# Nanobody design against a Mesonia periplasmic heavy metal sensor

The target is a periplasmic heavy metal sensor from Mesonia, possibly a single domain of it: MKSIISLLLIGFLTINIQAQEVLASEVTPQIEQQVENEVKILKNKLALTGKQESLIRLKLKNFGVKEQEIIKSSLQPEEKKKAVMALKQNEVLEMRNILTDAQYNQYVSMMLEKK

The starting nanobody, numbered sequentially along its chain, was: QVKLEESGGGLVQAGRSLRLSCAASEHTDDIWIMGWFRQAPGKERESVAVIFFFVDKTSYADSVKGRFTISRDNAKKTLYLQMNSLKPEDTAVYYCAAKDDSSDYKSSWGQGTQVTVSS

Co-folded model of the target and the binder:
């Protein structure tokens, strides 16, 4: 699972979209683990304050839930792909409200680095 | 995967302008982000300017705000960087990079174009 890896740091894993649609939108252990991994990376790279870390954790959990809703939806695969990409871009833009100008420029730089 | 080729670099006196171009060819669908990076000798590569294609918004490094402008021409699939009021510290190899929606999440990078600003 790479919901918030949607922060462009890790590849998107293919989700089995068969009939696994019984779960409601909520923060799963998988989402929590991915969020914690991403928060650790961002904290180290951007020198986040405790308040920034908490705000980012909450925002990433929310985006992870939204990504799961898209994956579980009845949209066609190409429509799901487009929706996930738009969600990732909105997430990147919303980080501007939490990060300083210097942190945000570095954050954007990380998205275009090779890996 | 997208292929990128930069052009427009050169030697220029401080205070003058240059315009860099990045032509994209061999396309995967839905490039969603493109940008310019630079690397000066002995330094880490740094972001200069980025366009987010889905929302059509830009981001600039603090050191270039007000002097550099990133833009694109969708018909020509070309990204531009207009660099005004150049300073010696802008001397670097400038790279174009793009991220598409491939399952591999790789960015495509150009070969780079040298910009040298003399005082």

All structures and binding effects described here were predicted by computation, not measured in a laboratory.

## CDR2 and CDR3

Under F54->E and S102->T, the binder's predicted affinity moved upward. In CDR2, F54 had rested against target M85, A86 and Q89. E54 gave up the packing with Q89 but kept its backbone hydrogen bond, and it reached target K82, a plausible partner for an acidic side chain. CDR3 position 102 had no lasting contact before or after. The contacts point to E54, although it was not tested alone. This candidate became the working design.

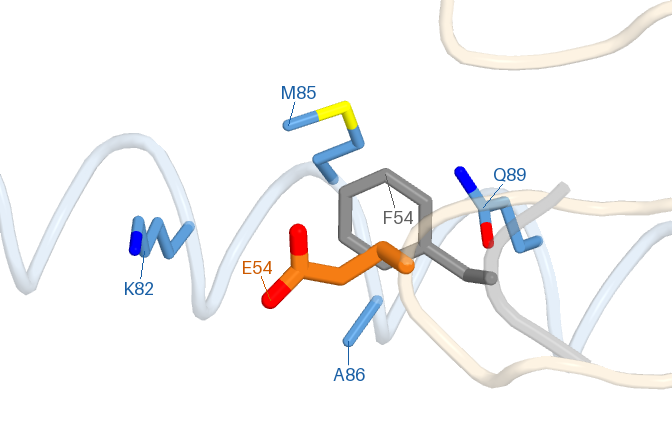
F54->E beside target K82, M85, A86 and Q89, with the old side chain gray, the new one orange and target residues blue. In every panel, a dashed line is a polar contact in that particular model; the description keeps to bonds found in a majority of the models.

Model output for Y105->Q and S107->M, both in CDR3, showed impaired binding. Y105 had hydrogen-bonded to target K88, and S107 to the backbone of target L112. Their replacements only leaned against K115 and L112, respectively. Trading hydrogen bonds for packing may have been the cost, and the candidate was dropped.

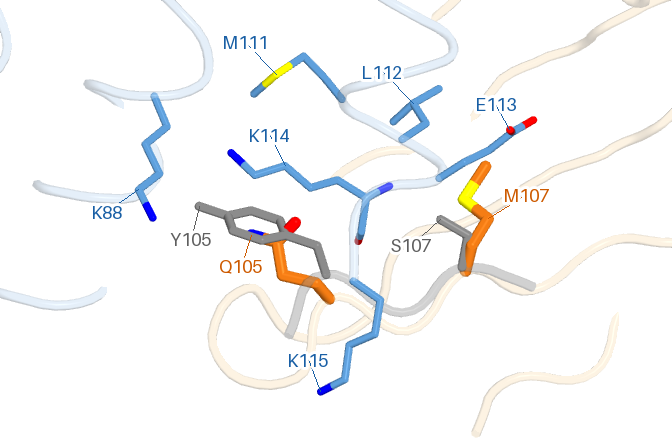
Y105->Q and S107->M with target K88 and M111 through K115.

If tested, V55->K with K57->P should come out behind the working design. In CDR2, V55 had fitted against target A86 and Q89, with a backbone hydrogen bond to Q89, whereas K55 only grazed Q89 and N90. P57 still met target L93. Binder W32, F52 and E54 also lost contacts, suggesting a disturbance that spread beyond the changed positions.

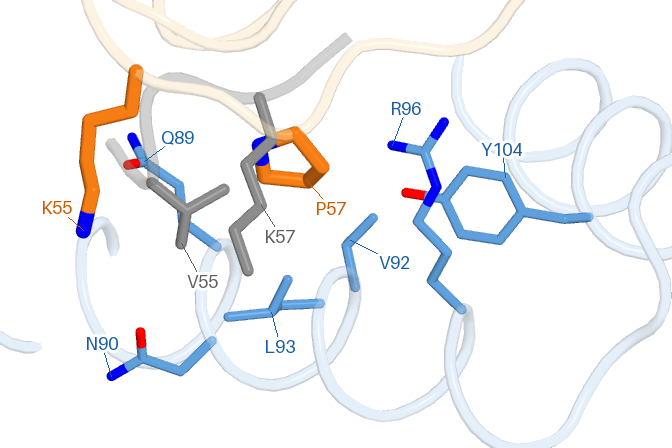
V55->K and K57->P near target Q89, N90 and L93, with the old binder laid onto the new pose.

Under E54->Y and K57->M, predicted affinity fell steeply. E54 had lain along target K82, M85 and A86, and K57 against L93. The candidate could not be placed reliably on the target, so there were no new contacts to show which CDR2 change was responsible.

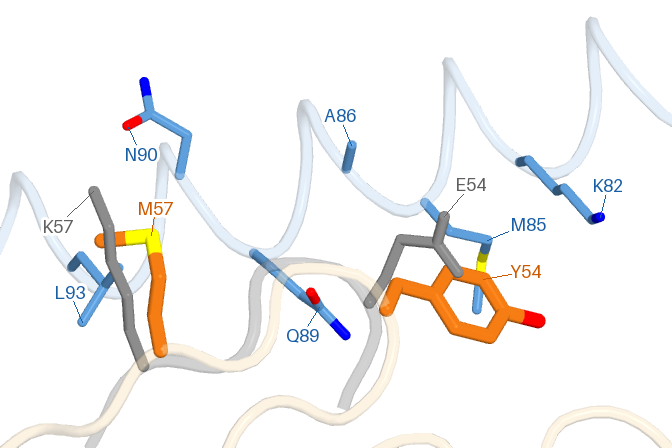
E54->Y and K57->M with target K82, M85, A86, Q89 and L93.

For S107->P, the model indicated weaker binding. Proline touched target L112 and E113, but it has no hydroxyl or backbone NH with which to replace serine's hydrogen bond to the L112 backbone. Binder Y105 also lost its bond to target K88. As with methionine, nonpolar contact at 107 apparently did not make up for the polar one.

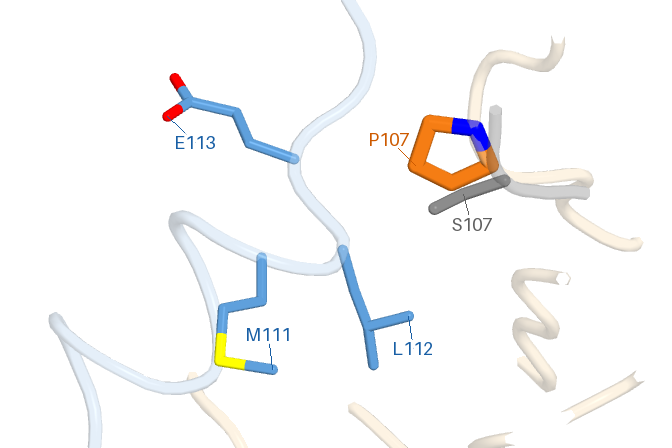
S107->P beside target M111, L112 and E113.

F53->P was predicted to come out ahead of the working design. Both residues only brushed target Q89. Elsewhere, binder W32 stopped packing against Q89, binder D101 lost its salt bridge to target K81, and Y105 lost its bond to target K88, so these contacts do not explain the gain. Proline restricts the backbone and may have held CDR2 in a suitable shape. It was carried forward.

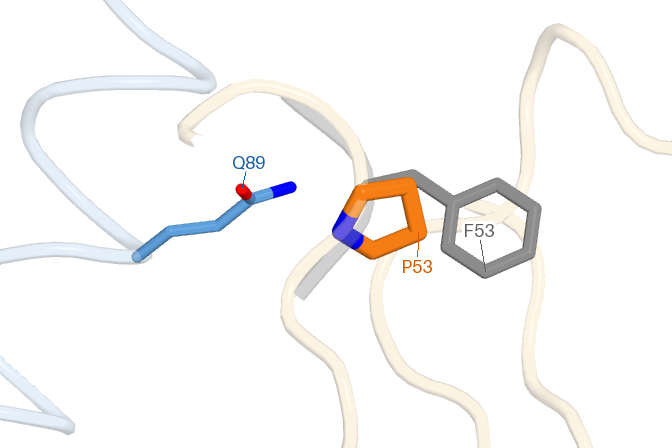
F53->P near target Q89, with the old binder laid onto the new pose.

Under F52->W and V55->I, computed affinity dropped sharply. F52 had covered target Q89, V92 and L93, while V55 sat against A86 and Q89. Both CDR2 replacements were larger and may have crowded this stretch of helix, but the candidate had no trustworthy bound position against which to check that idea.

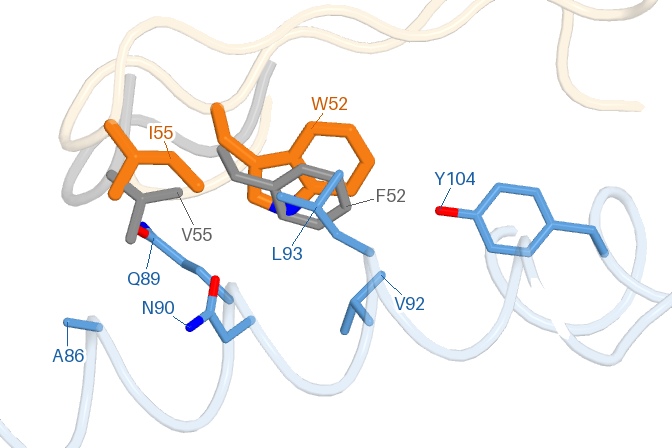
F52->W and V55->I with target A86, Q89, V92 and L93.

The model gave much poorer binding for P53->L with E54->F. L53 remained at the fringe of target Q89. E54 had by now formed a salt bridge with target K82; F54 still touched that lysine but could not pair with its charge, and it lost M85 and A86. Framework S47 and D62 lost backbone hydrogen bonds to target N105 and D101, although the binder's own D101 regained its bridge to K81. Removing either the proline or the acid could have contributed.

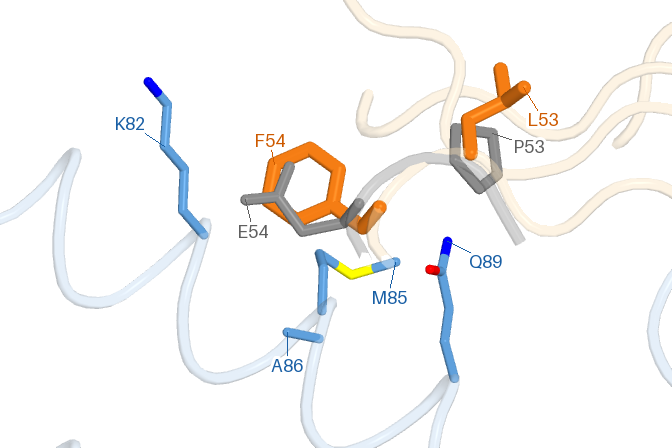
P53->L and E54->F with target K82, M85, A86 and Q89.

## CDR1

If tested, I31->T would be expected to trail the working design. Both residues made only glancing contact with target M85 and Q89, and framework D62 lost its backbone hydrogen bond to target D101. The local contacts offered no clear explanation, and isoleucine stayed.

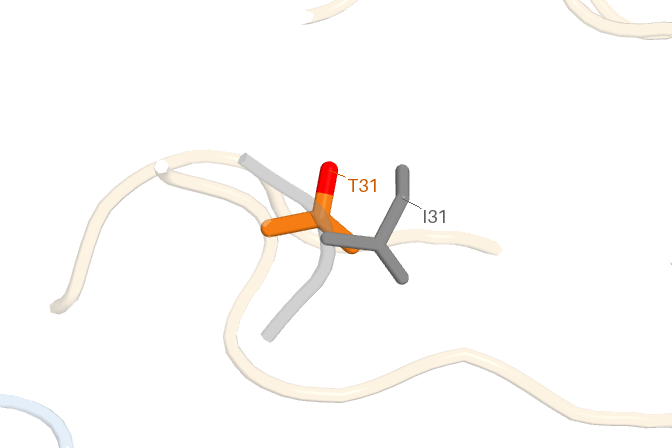
I31->T, with no target residue close enough to be drawn.

Under W32->L, predicted affinity rose. W32 had spread across target M85, K88, V92 and M111. Leucine touched only M85 and K88, while keeping the backbone hydrogen bond to Q89. Neighbouring I31 gained its own backbone bond to Q89, and binder D101 formed a salt bridge with target K88. The smaller side chain may have let the loops settle into these polar contacts. L32 joined the working design.

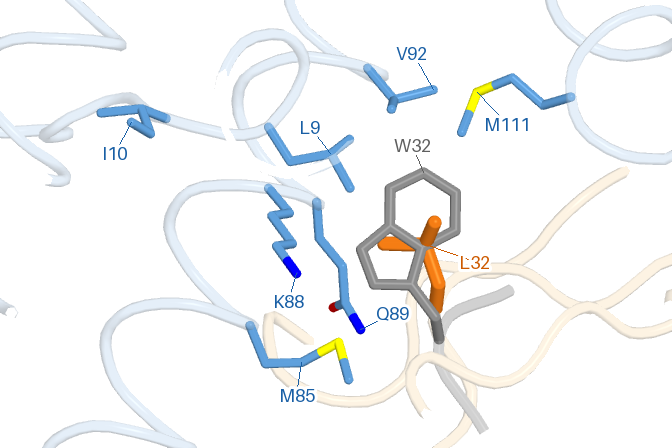
W32->L with target M85, K88, Q89, V92 and M111.

## The loops around target Q89, V92 and K81

Model output for P53->W with Y105->F showed severely impaired binding. W53 gained a backbone hydrogen bond to target Q89, and L32 came to rest against the same residue. However, E54 lost its packing with target K82 and S47 its bond to target N105. Position 105 remained marginal, shifting from target K114 and K115 toward K88. Losing the proline may have unsettled CDR2, though a role for the missing tyrosine hydroxyl could not be excluded.

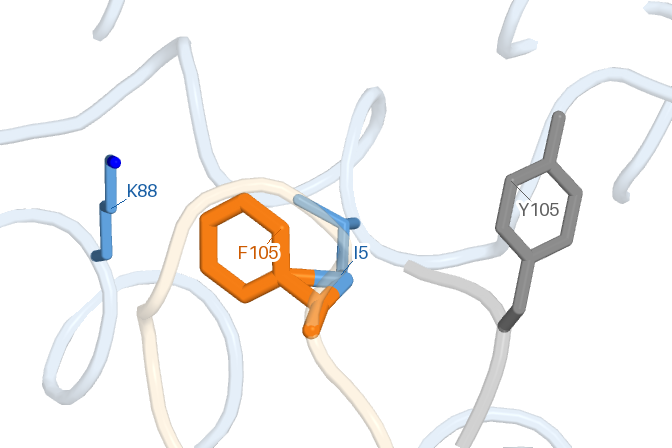
Y105->F with target I5 and K88, the old binder laid onto the new pose.

F52->A should, by prediction, fall behind the working design. Alanine kept target Q89 and L93 but no longer reached V92. Binder I33 picked up V92 and K57 hydrogen-bonded to target N90, while L32 lost target M85 and D62 its bond to target D101. These rearrangements apparently could not replace an aromatic ring over the nonpolar V92 and L93.

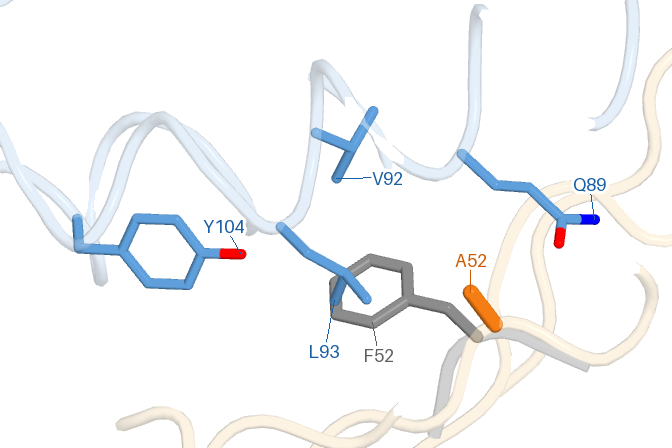
F52->A with target Q89, V92, L93 and Y104.

Under P53->T, modelled affinity moved downward. Threonine, like proline, scarcely met target Q89. Binder I33 gained contact with target M111, while framework W109 lost a hydrogen bond to the backbone of target L112. This single change supported the inference that proline helped by shaping the loop, and P53 was retained.

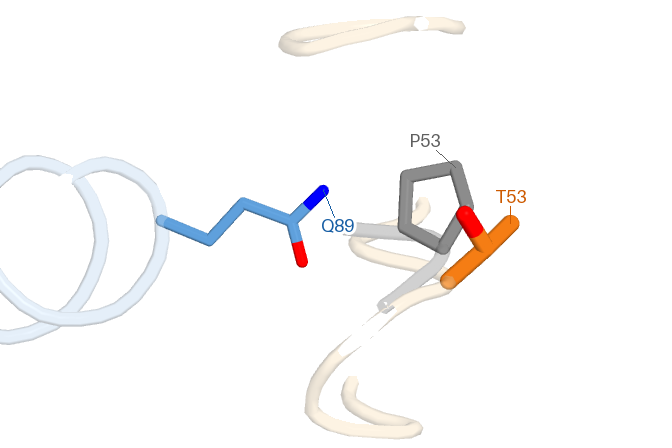
P53->T near target Q89.

For F52->M, the model reported a large loss of binding. Like alanine, methionine touched target Q89 and L93 but missed V92, and binder S59 lost its hydrogen bond to target R96. A flexible hydrophobic chain seemed no substitute for the flat ring, although the contacts did not make clear why its penalty was so large.

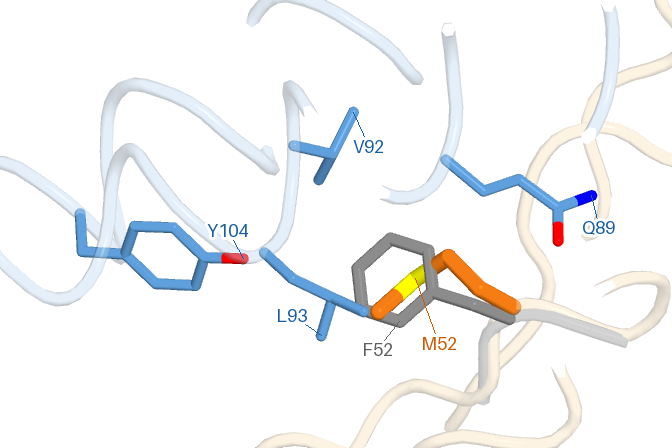
F52->M with target Q89, V92, L93 and Y104.

If tested, T102->Y should come out about level with the working design. In CDR3, T102 had made no persistent contact, whereas tyrosine lay against target K81 and hydrogen-bonded to it. A bond to a flexible lysine at the edge of the site may offer little over a bond to water. T102 stayed.

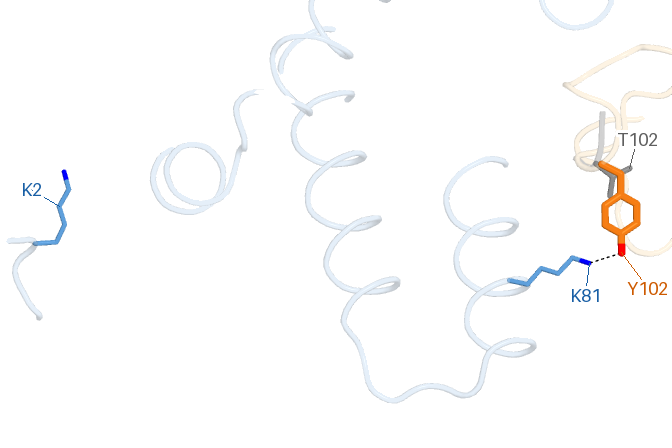
T102->Y with target K2 and K81.

## CDR1 and the helix bearing target L112

Under I33->L and E54->K, predicted affinity declined. L33 added target M111 to the L112 contact that isoleucine had made. K54 kept target A86 and the backbone bond to Q89, but lost M85 and K82, salt bridge included. Binder D30 also lost its bridge to target K81. A positive charge near these lysines was the likelier problem, though the pairing left the effect of L33 unknown.

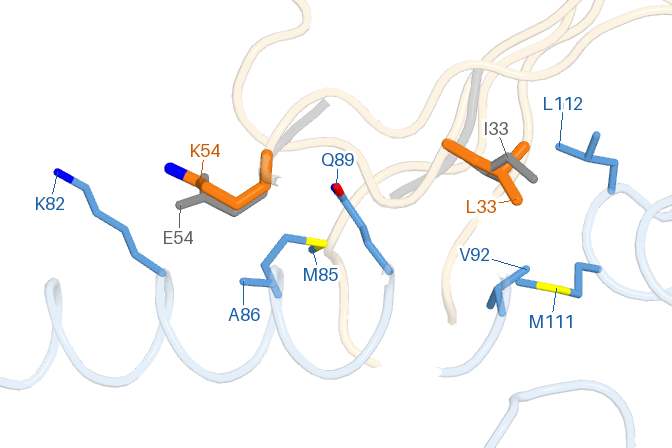
I33->L and E54->K with target K82, M85, A86, Q89, M111 and L112.

Model output for I33->W with K106->Y showed improved binding. Where isoleucine had met only target L112, tryptophan spanned the nonpolar patch of V108, M111 and L112. CDR3 position 106 had no stable contact in either form. Binder K99 gained packing with L112, Y105 hydrogen-bonded to the L112 backbone as S107 let go, and L32 exchanged target M85 for Q89. Broader hydrophobic cover by W33 was a plausible cause, though not an isolated one. Both changes were kept.

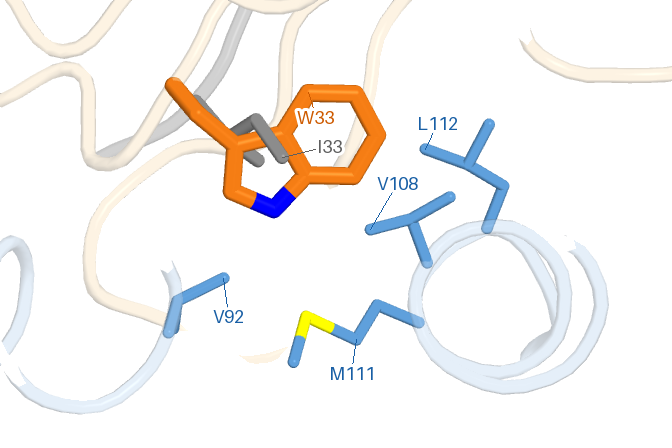
I33->W with target V92, V108, M111 and L112.

## The whole interface

The best design overall carried W32->L, I33->W, F53->P, F54->E, S102->T and K106->Y. It was predicted to bind far better than the starting nanobody, with a confidently modelled interface.

Its sequence was: QVKLEESGGGLVQAGRSLRLSCAASEHTDDILWMGWFRQAPGKERESVAVIFPEVDKTSYADSVKGRFTISRDNAKKTLYLQMNSLKPEDTAVYYCAAKDDTSDYYSSWGQGTQVTVSS

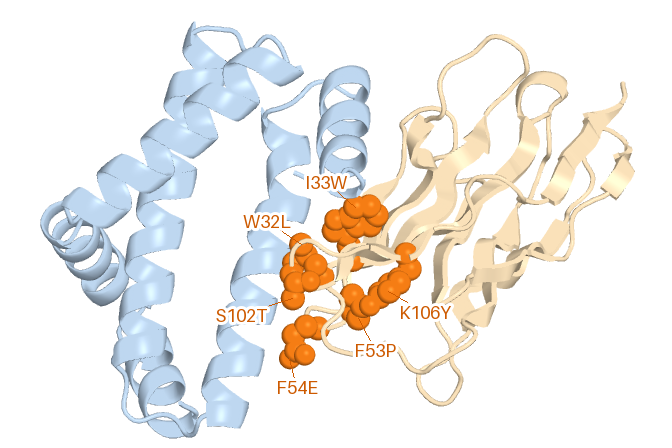
The whole final complex, with the target pale blue, the binder pale orange and side chains that differ from the start as orange spheres.

The predictions favor a binder that covers the target's nonpolar patches with suitably shaped side chains. At target V92 and L93, that means phenylalanine at binder position 52. At target V108, M111 and L112, the favored design uses W33, supported by framework F37 and W109 and by CDR3. More bulk is not always preferred, since leucine surpassed tryptophan at 32.

Target Q89 anchors backbone hydrogen bonds from binder I31, L32, E54 and V55, with proline favored at 53, probably for loop shape. The surrounding lysines suit acids: binder D30 pairs with target K81, E54 with K82, D101 with K88 and D104 with K114. Every favored design also kept a hydrogen bond from CDR3 to the backbone of target L112, through S107 or Y105.

The predictions argue against alanine or methionine at 52, threonine at 31, proline at 107 and replacing P53. Aromatic or basic residues at 54 and larger ones at 55 also look unpromising, though they were tried only alongside other changes.